Designing a small binder for a Halostella DUF7344 protein

How does a small protein grip a surface crowded with charge? This site, on a DUF7344 domain-containing protein from Halostella, mixes arginines with acidic side chains and offers only scattered nonpolar patches. Charged groups are already comfortable in water, so a binder has to repay the cost of covering them.

The target sequence is: MSTEDRLVGDDGRPLRRGPDDRPPVALSRDVVFELLSCRRRRLALYHLVDAESPVDFDDLVSRIVDWETGSLAPPRDHERTVSTALHHRHLPRLAEAGVVRYDADAGEIHYRPSPRLEESLADQRDDDLP

The starting design, a 70-residue minibinder, is: SFYYDFKNQEEIYEFLSELEEKLKSADKLERLELLEEADELLEEAVDKGDFDKLSIYQNMNKLYKKFINN

Predicted structure:
Amino acid sequence: MSTEDRLVGDDGRPLRRGPDDRPPVALSRDVVFELLSCRRRRLALYHLVDAESPVDFDDLVSRIVDWETGSLAPPRDHERTVSTALHHRHLPRLAEAGVVRYDADAGEIHYRPSPRLEESLADQRDDDLP
Amino acid sequence: SFYYDFKNQEEIYEFLSELEEKLKSADKLERLELLEEADELLEEAVDKGDFDKLSIYQNMNKLYKKFINN
Repeated sequence: MSTEDRLVGDDGRPLRRGPDDRPPVALSRDVVFELLSCRRRRLALYHLVDAESPVDFDDLVSRIVDWETGSLAPPRDHERTVSTALHHRHLPRLAEAGVVRYDADAGEIHYRPSPRLEESLADQRDDDLP
Repeated sequence: SFYYDFKNQEEIYEFLSELEEKLKSADKLERLELLEEADELLEEAVDKGDFDKLSIYQNMNKLYKKFINN
């Protein structure tokens, strides 16, 4: 069942979904490479792909902290470091590329699938995650 | 980890070599911190200058593989 099966069409329901509907995130190869050049940004993307949208910002921070530290106790300021990097660098870059809409006031990230990005991301997943 | 206003690609390669040496003697948490700081610094450099992005990405991915991901 697709994400927008209660489509509408004519009775005025959102058409953001025309069949290929959602505005495609047409990412060039160069943009995909740049988005995937930083490991922490790849970790953010793995969670965005795995989770249901919208994604909670604090959940994203926690997931990245868990992935980065594994079974080690994280340093006291690590969660703040991840949070700051996501808010000031990674989510803005993803938003600029059209991959997310980041609502900082609500603490929500609205992920927009991009098949080219997801294909490249999956190729690196086994290297990044256990 | 704070300096760098890279002037050319050679300085990027020198930085990567120095980073690798630091990673050899670091424990896993320190390796993570070093690599994350390097990612940020190199991304800022690529934003400001005309550097070989693919080479930078490939080198960082190799370092993560070697020192974090095993």

Every structure here is computed, and every verdict on binding is a prediction from the modelled interface, not a measurement.

The binder meets the target mainly through its second and third helices. Each trial edits the best binder so far, called the template, and is compared with it.

Can I make Glu36Tyr without losing binding? Prediction: yes, binding should hold steady. In the binder's second helix, Glu36 forms a salt bridge with target Arg40 but lies near the like charge of target Glu68. Tyrosine gives up the bridge, packs against target Arg39, Arg40 and Glu68, and hydrogen bonds to Arg39 and Glu68. The gains and the loss seem to cancel, and the template is unchanged.

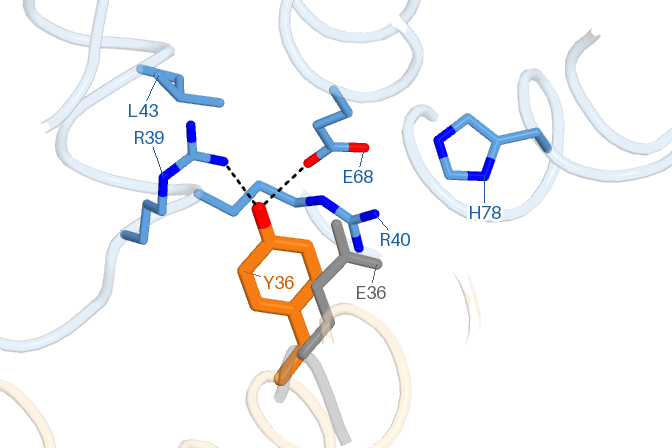
Glu36Tyr near target Arg39, Arg40 and Glu68, with the old side chain gray, the new one orange and target residues blue. These views use one predicted model apiece and draw its polar contacts as dashes; the discussion ignores those that don't recur across predictions.

Briefly, what does Leu29Ile do to binding? Prediction: it improves it. Near the start of the second helix, Leu29 rests on target Leu72. Isoleucine, equally nonpolar but branched closer to the backbone, meets target Pro75 instead, and binder Lys28 gains a hydrogen bond to the backbone of target Glu68. This end of the helix may simply sit better against the target's loop. Ile29 joins the template.

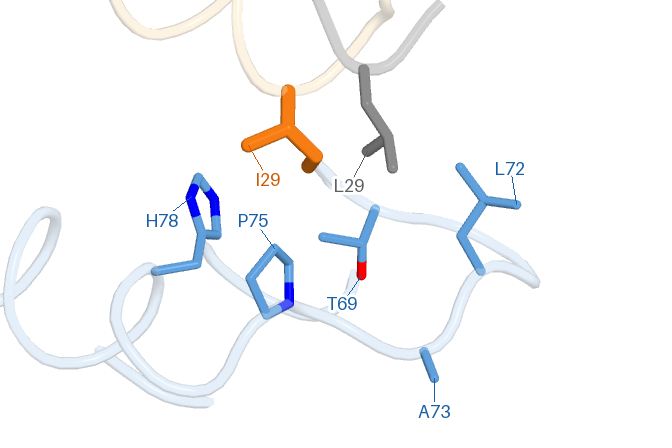
Leu29Ile beside target Leu72 and Pro75.

Does Ile29Phe give stronger binding than the template? Prediction: yes, stronger binding results. Where isoleucine reaches only target Pro75, the ring touches target Thr69, Leu72, Ala73, Pro74, Pro75 and His78. Binder Lys28 also settles against target Leu72. A broad nonpolar face probably suits this proline-rich loop because it shields more of it from water. Phe29 is carried forward.

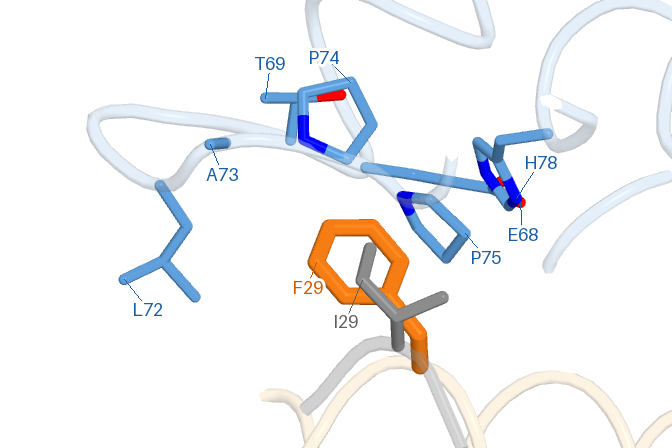
Ile29Phe among target Thr69, Leu72, Ala73, Pro74, Pro75 and His78.

Can I make Leu32Ala + Glu33Asn and keep binding? Prediction: no, binding likely drops sharply. One helical turn along, binder Leu32 packs against target Glu68, while binder Glu33 pairs with target Arg40 and touches Thr81. Neither shorter replacement keeps a steady contact. Binder Lys28 also loses its hydrogen bond, and Phe29 loses part of its hold on the loop. Either edit could be responsible, and neither is kept.

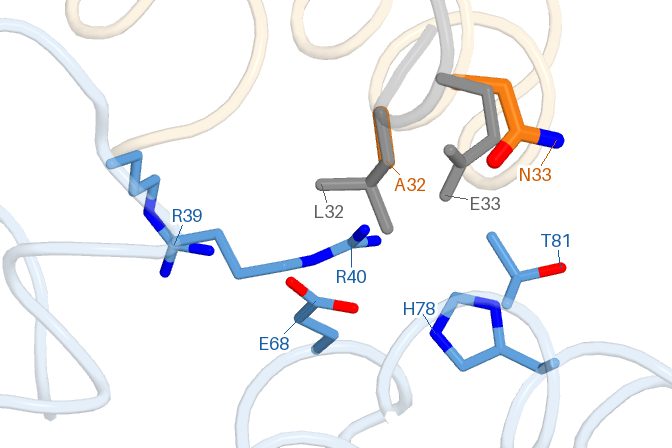
Leu32Ala + Glu33Asn near target Arg40, Glu68 and Thr81.

In short, how does Tyr57Leu affect binding? Prediction: it impairs it badly. On the binder's third helix, Tyr57 lies against target Phe33, Glu34 and Ser37. Leucine keeps Phe33 and Ser37 but no longer reaches Glu34. The flat ring may cover this helical surface better, though so small a change in contacts does not fully explain the drop. Tyr57 stays.

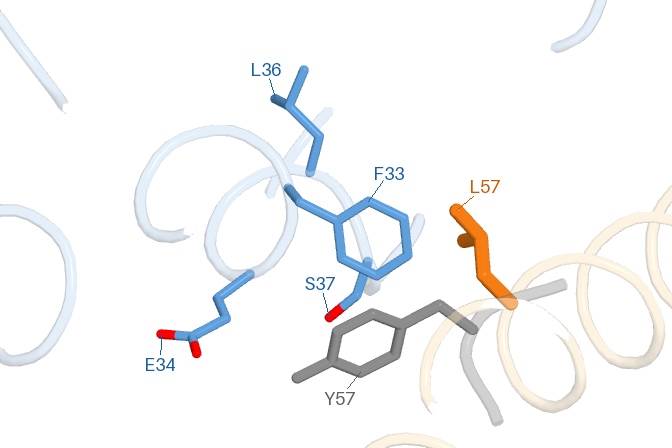
Tyr57Leu against target Phe33, Glu34 and Ser37.

Does Leu32Ile + Glu43Asp strengthen binding? Prediction: yes, binding is stronger. Ile32 packs against target Glu68 just as leucine does. Farther down the second helix, Glu43 bridges to target Arg41, Arg89 and Arg93, and the shorter aspartate keeps Arg41 and Arg93 while sitting near the like charge of target Glu34. Binder Asp39 now pairs with target Arg41 and Arg89, and binder Asn61 hydrogen bonds to target Arg42. The acids may share the arginines more effectively, but neither edit can be credited alone. Both enter the template.

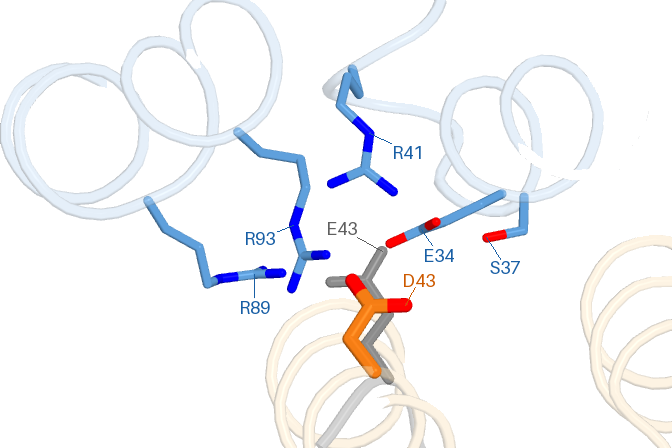
Glu43Asp near target Glu34, Arg41, Arg89 and Arg93.

Can I use Ile32Lys without giving up binding? Prediction: no, binding likely falls a long way. A lysine might seem a natural partner for target Glu68, which Ile32 rests on, but the variant yields no reliable bound structure. Repulsion from nearby target Arg40 or lost nonpolar packing could contribute, although there are no trustworthy contacts to check. The template keeps Ile32.

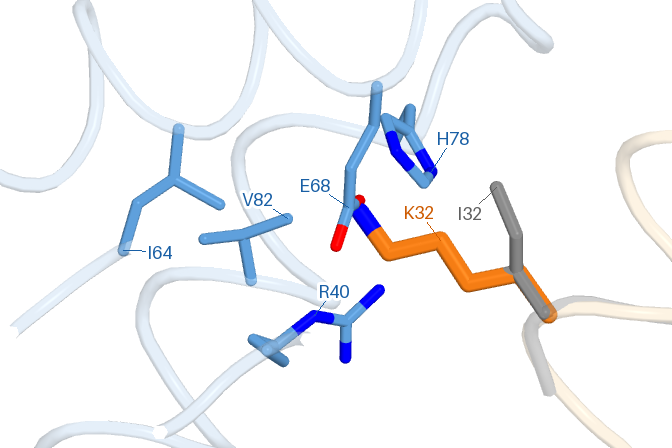
Ile32Lys laid onto the template's pose, near target Arg40, Glu68 and His78.

Briefly, what does Ile32Val do to binding? Prediction: it impairs it severely. Valine is one carbon smaller than isoleucine, and in place of packing on target Glu68 it only grazes that residue and Arg40. Binder Asp43 gains a salt bridge to target Arg89, but this does not compensate. Being nonpolar is apparently not enough without the reach, and the edit is dropped.

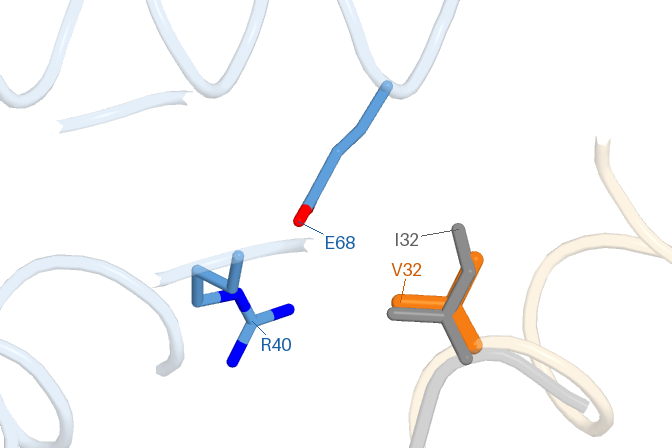
Ile32Val beside target Arg40 and Glu68.

Does Glu36Val + Asn61Asp bind more strongly than the template? Prediction: no, binding weakens. By now binder Glu36 has salt bridges to target Arg40 and Arg89 and a hydrogen bond to His90, and valine trades these for packing on target Glu68. On the third helix, Asp61 loses asparagine's hydrogen bond to target Arg42, despite its complementary charge. The binder shifts, and its Phe29 leaves target Thr69 and His78. The cost cannot be split between the edits, and both are set aside.

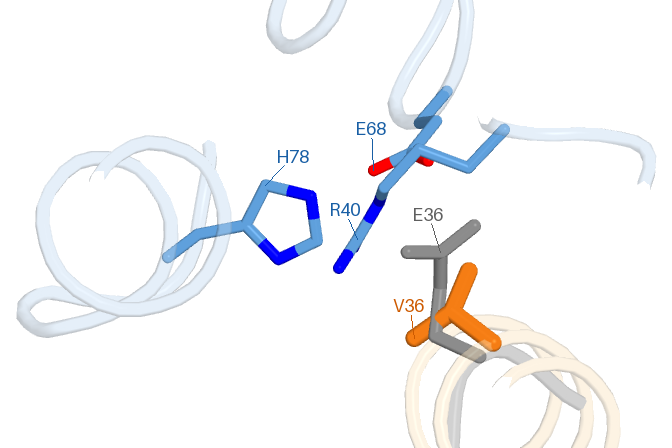
Glu36Val near target Arg40, Glu68 and His78, with the old binder laid onto the new pose.

Can I make Ile32His without losing binding? Prediction: no, a large drop is likely. Histidine replaces isoleucine's packing on target Glu68 with a hydrogen bond to that residue's backbone. Binder Lys28 loses its own bond to that backbone, and binder Phe29 parts from target His78. A polar ring seems a poor substitute for a snug aliphatic side chain, so Ile32 remains.

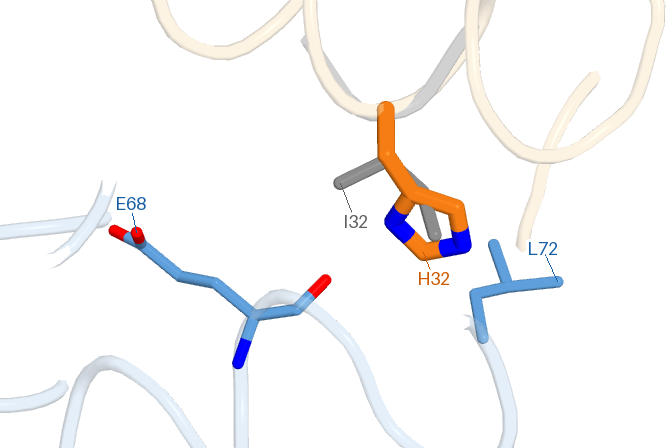
Ile32His near target Glu68 and Leu72, with the old binder laid onto the new pose.

In short, how does Leu54Tyr + Tyr64Glu affect binding? Prediction: it impairs it greatly. Both positions are on the third helix. In the template, Leu54 touches target Phe33, while Tyr64 packs against target Cys38 and Arg39 and hydrogen bonds to the Arg39 backbone. The variant has no dependable placement on the target. Crowding at 54 and loss of the ring at 64 are both plausible causes, and neither edit is kept.

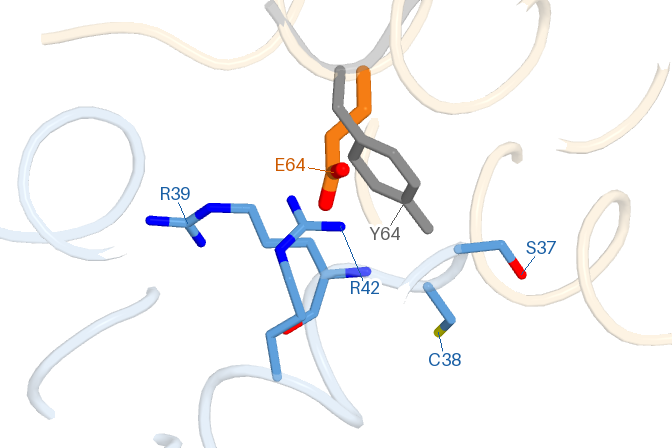
Tyr64Glu laid onto the template's pose, near target Cys38, Arg39 and Arg42.

Does Ile32Gln + Asp43Lys give stronger binding? Prediction: no, binding weakens greatly. Gln32 still packs against target Glu68, though with a polar tip. Lys43 gains a salt bridge to target Glu34, but gives up those to Arg41 and Arg93 and puts a positive charge beside Arg93. Binder Asp47 loses its bridge to that arginine too. The charge reversal looks costly, but position 32 is sensitive enough to share the blame. The template stands.

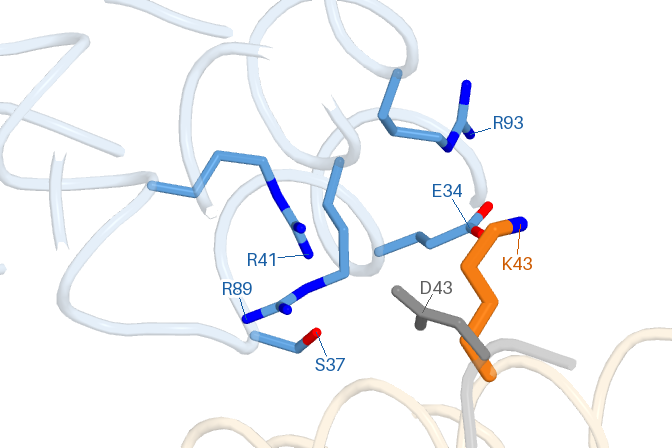
Asp43Lys among target Glu34, Arg41, Arg89 and Arg93.

Can I use Asp39His and keep binding? Prediction: yes, binding should stay about level. Midway along the second helix, Asp39 touches target Cys38 and pairs with target Arg41 and Arg89. Histidine loses both bridges, but keeps Cys38 and adds packing and a hydrogen bond with target Ser37. Binder Lys53 also pairs with target Glu34. The new contacts apparently offset the old, and with no clear gain the template keeps Asp39.

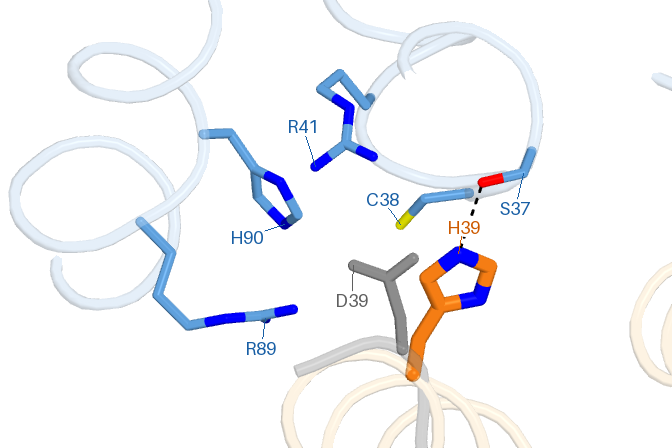
Asp39His near target Ser37, Cys38, Arg41 and Arg89.

Briefly, what does Glu33Met do to binding? Prediction: it impairs it sharply. Binder Glu33 forms a salt bridge with target Arg40, whereas methionine, similar in length but uncharged, finds no lasting contact. An added bridge from binder Asp43 to target Arg89 does not make up for it. This single edit suggests that the charge at 33 matters, and glutamate stays.

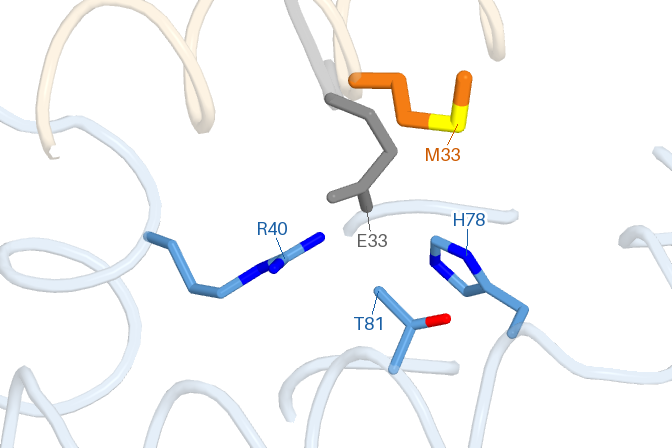
Glu33Met near target Arg40, His78 and Thr81.

Does Ile32Val + Leu54Phe bind more strongly than the template? Prediction: no, binding is much weaker. Val32 again only brushes target Arg40 and Glu68, while Phe54 packs against target Phe33 as leucine does. Binder Lys28 loses its backbone hydrogen bond to target Glu68. Valine alone already causes a large predicted loss, so all we learn about Phe54 is that it does not rescue it. Neither edit is adopted.

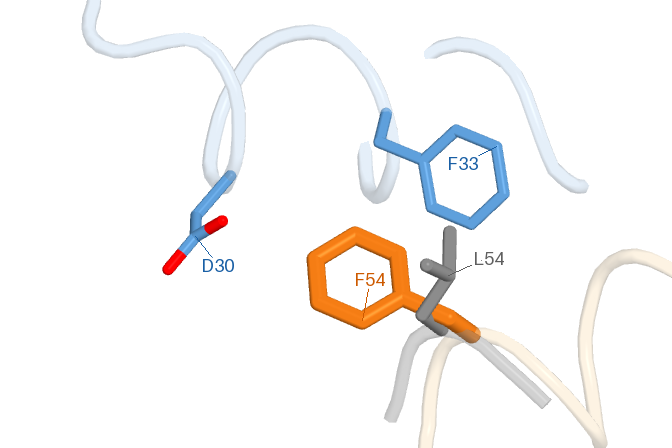
Leu54Phe beside target Asp30 and Phe33.

Can I make Phe29Tyr without losing binding? Prediction: no, binding likely drops. Tyrosine adds only a hydroxyl, yet of phenylalanine's target partners it retains just Thr69 and Pro75. Binder Lys28 also comes away from target Leu72. The polar tip may keep the ring from nestling into the largely nonpolar loop. Phe29 is retained.

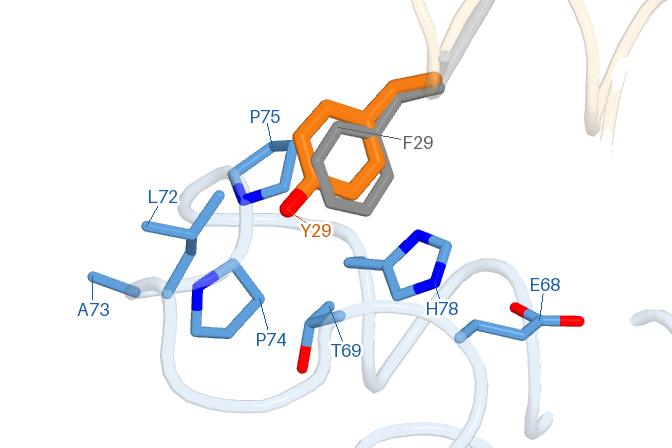
Phe29Tyr beside target Thr69, Leu72, Pro75 and His78.

In short, how does Glu33Leu affect binding? Prediction: it impairs it heavily. Leucine gives up the salt bridge to target Arg40 and touches target Pro75 as the binder shifts. Binder Lys28 loses its contacts with target Glu68 and Leu72, and binder Glu36 moves close to the like charge of Glu68. As with methionine, a nonpolar side chain seems unable to replace the acid, so Glu33 stays.

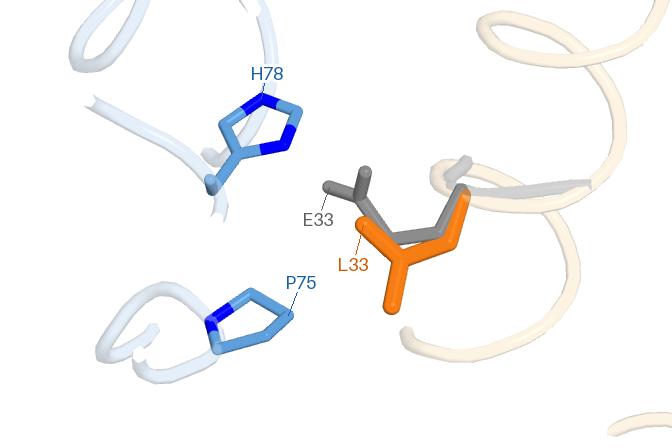
Glu33Leu near target Pro75 and His78, with the old binder laid onto the new pose.

Does Phe29Val give stronger binding than the template? Prediction: no, binding weakens. In place of the ring's broad contact, valine only skims target Leu72 and Pro75. The binder shifts, separating its Ile32 from target Glu68 and its Glu33 from target Arg40. The ring probably helps hold those neighbours in position, and it remains in the template.

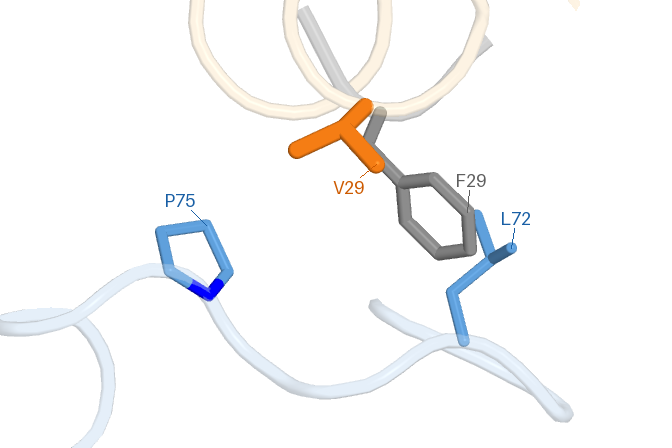
Phe29Val near target Leu72 and Pro75, with the old binder laid onto the new pose.

The best design overall is the starting binder with Leu29Phe + Leu32Ile + Glu43Asp. Its modelled interface is confident, and it is predicted to bind far better than the start.

Its sequence is: SFYYDFKNQEEIYEFLSELEEKLKSADKFERIELLEEADELLDEAVDKGDFDKLSIYQNMNKLYKKFINN

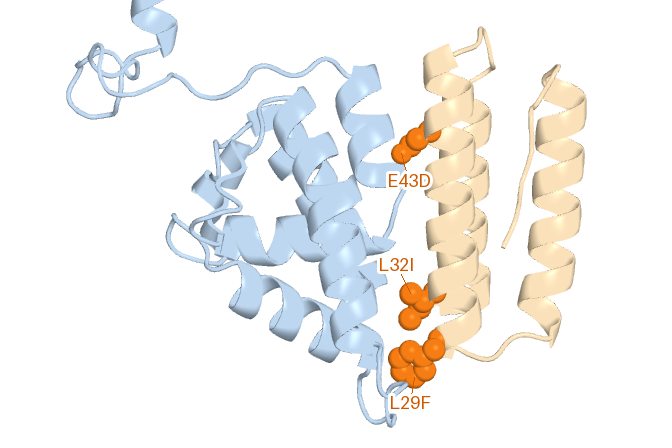
The final complex, with the target pale blue, the binder pale orange and the side chains that differ from the start as orange spheres.

So what does this target want? The predictions favor a nonpolar anchor at one end of the binder's second helix: phenylalanine at 29 against the target loop from Leu72 to Pro75, and isoleucine at 32 against target Glu68. Leucine is also workable at 32. They disfavor a small or hydroxyl-tipped side chain at 29, and shorter, polar or positive ones at 32.

Along the rest of that helix, the predictions favor acids facing the target's arginines. Binder Glu33, paired with target Arg40, is the clearest case, and nonpolar replacements are best avoided. Binder Asp43 and Asp47 meet target Arg93, and a positive charge at 43 looks risky, though it is tested only in a pair. Not every salt bridge is essential: histidine is tolerated at 39, as is tyrosine at 36 in the starting design.

On the third helix, the predictions favor tyrosine over leucine at 57, against target Phe33, Glu34 and Ser37. Binder Leu54, Asn61 and Tyr64 are sensible to keep, although none is tested alone. Throughout, the modelled site favors close fit together with matched charge, and an extra salt bridge elsewhere does not make up for loosening the anchor.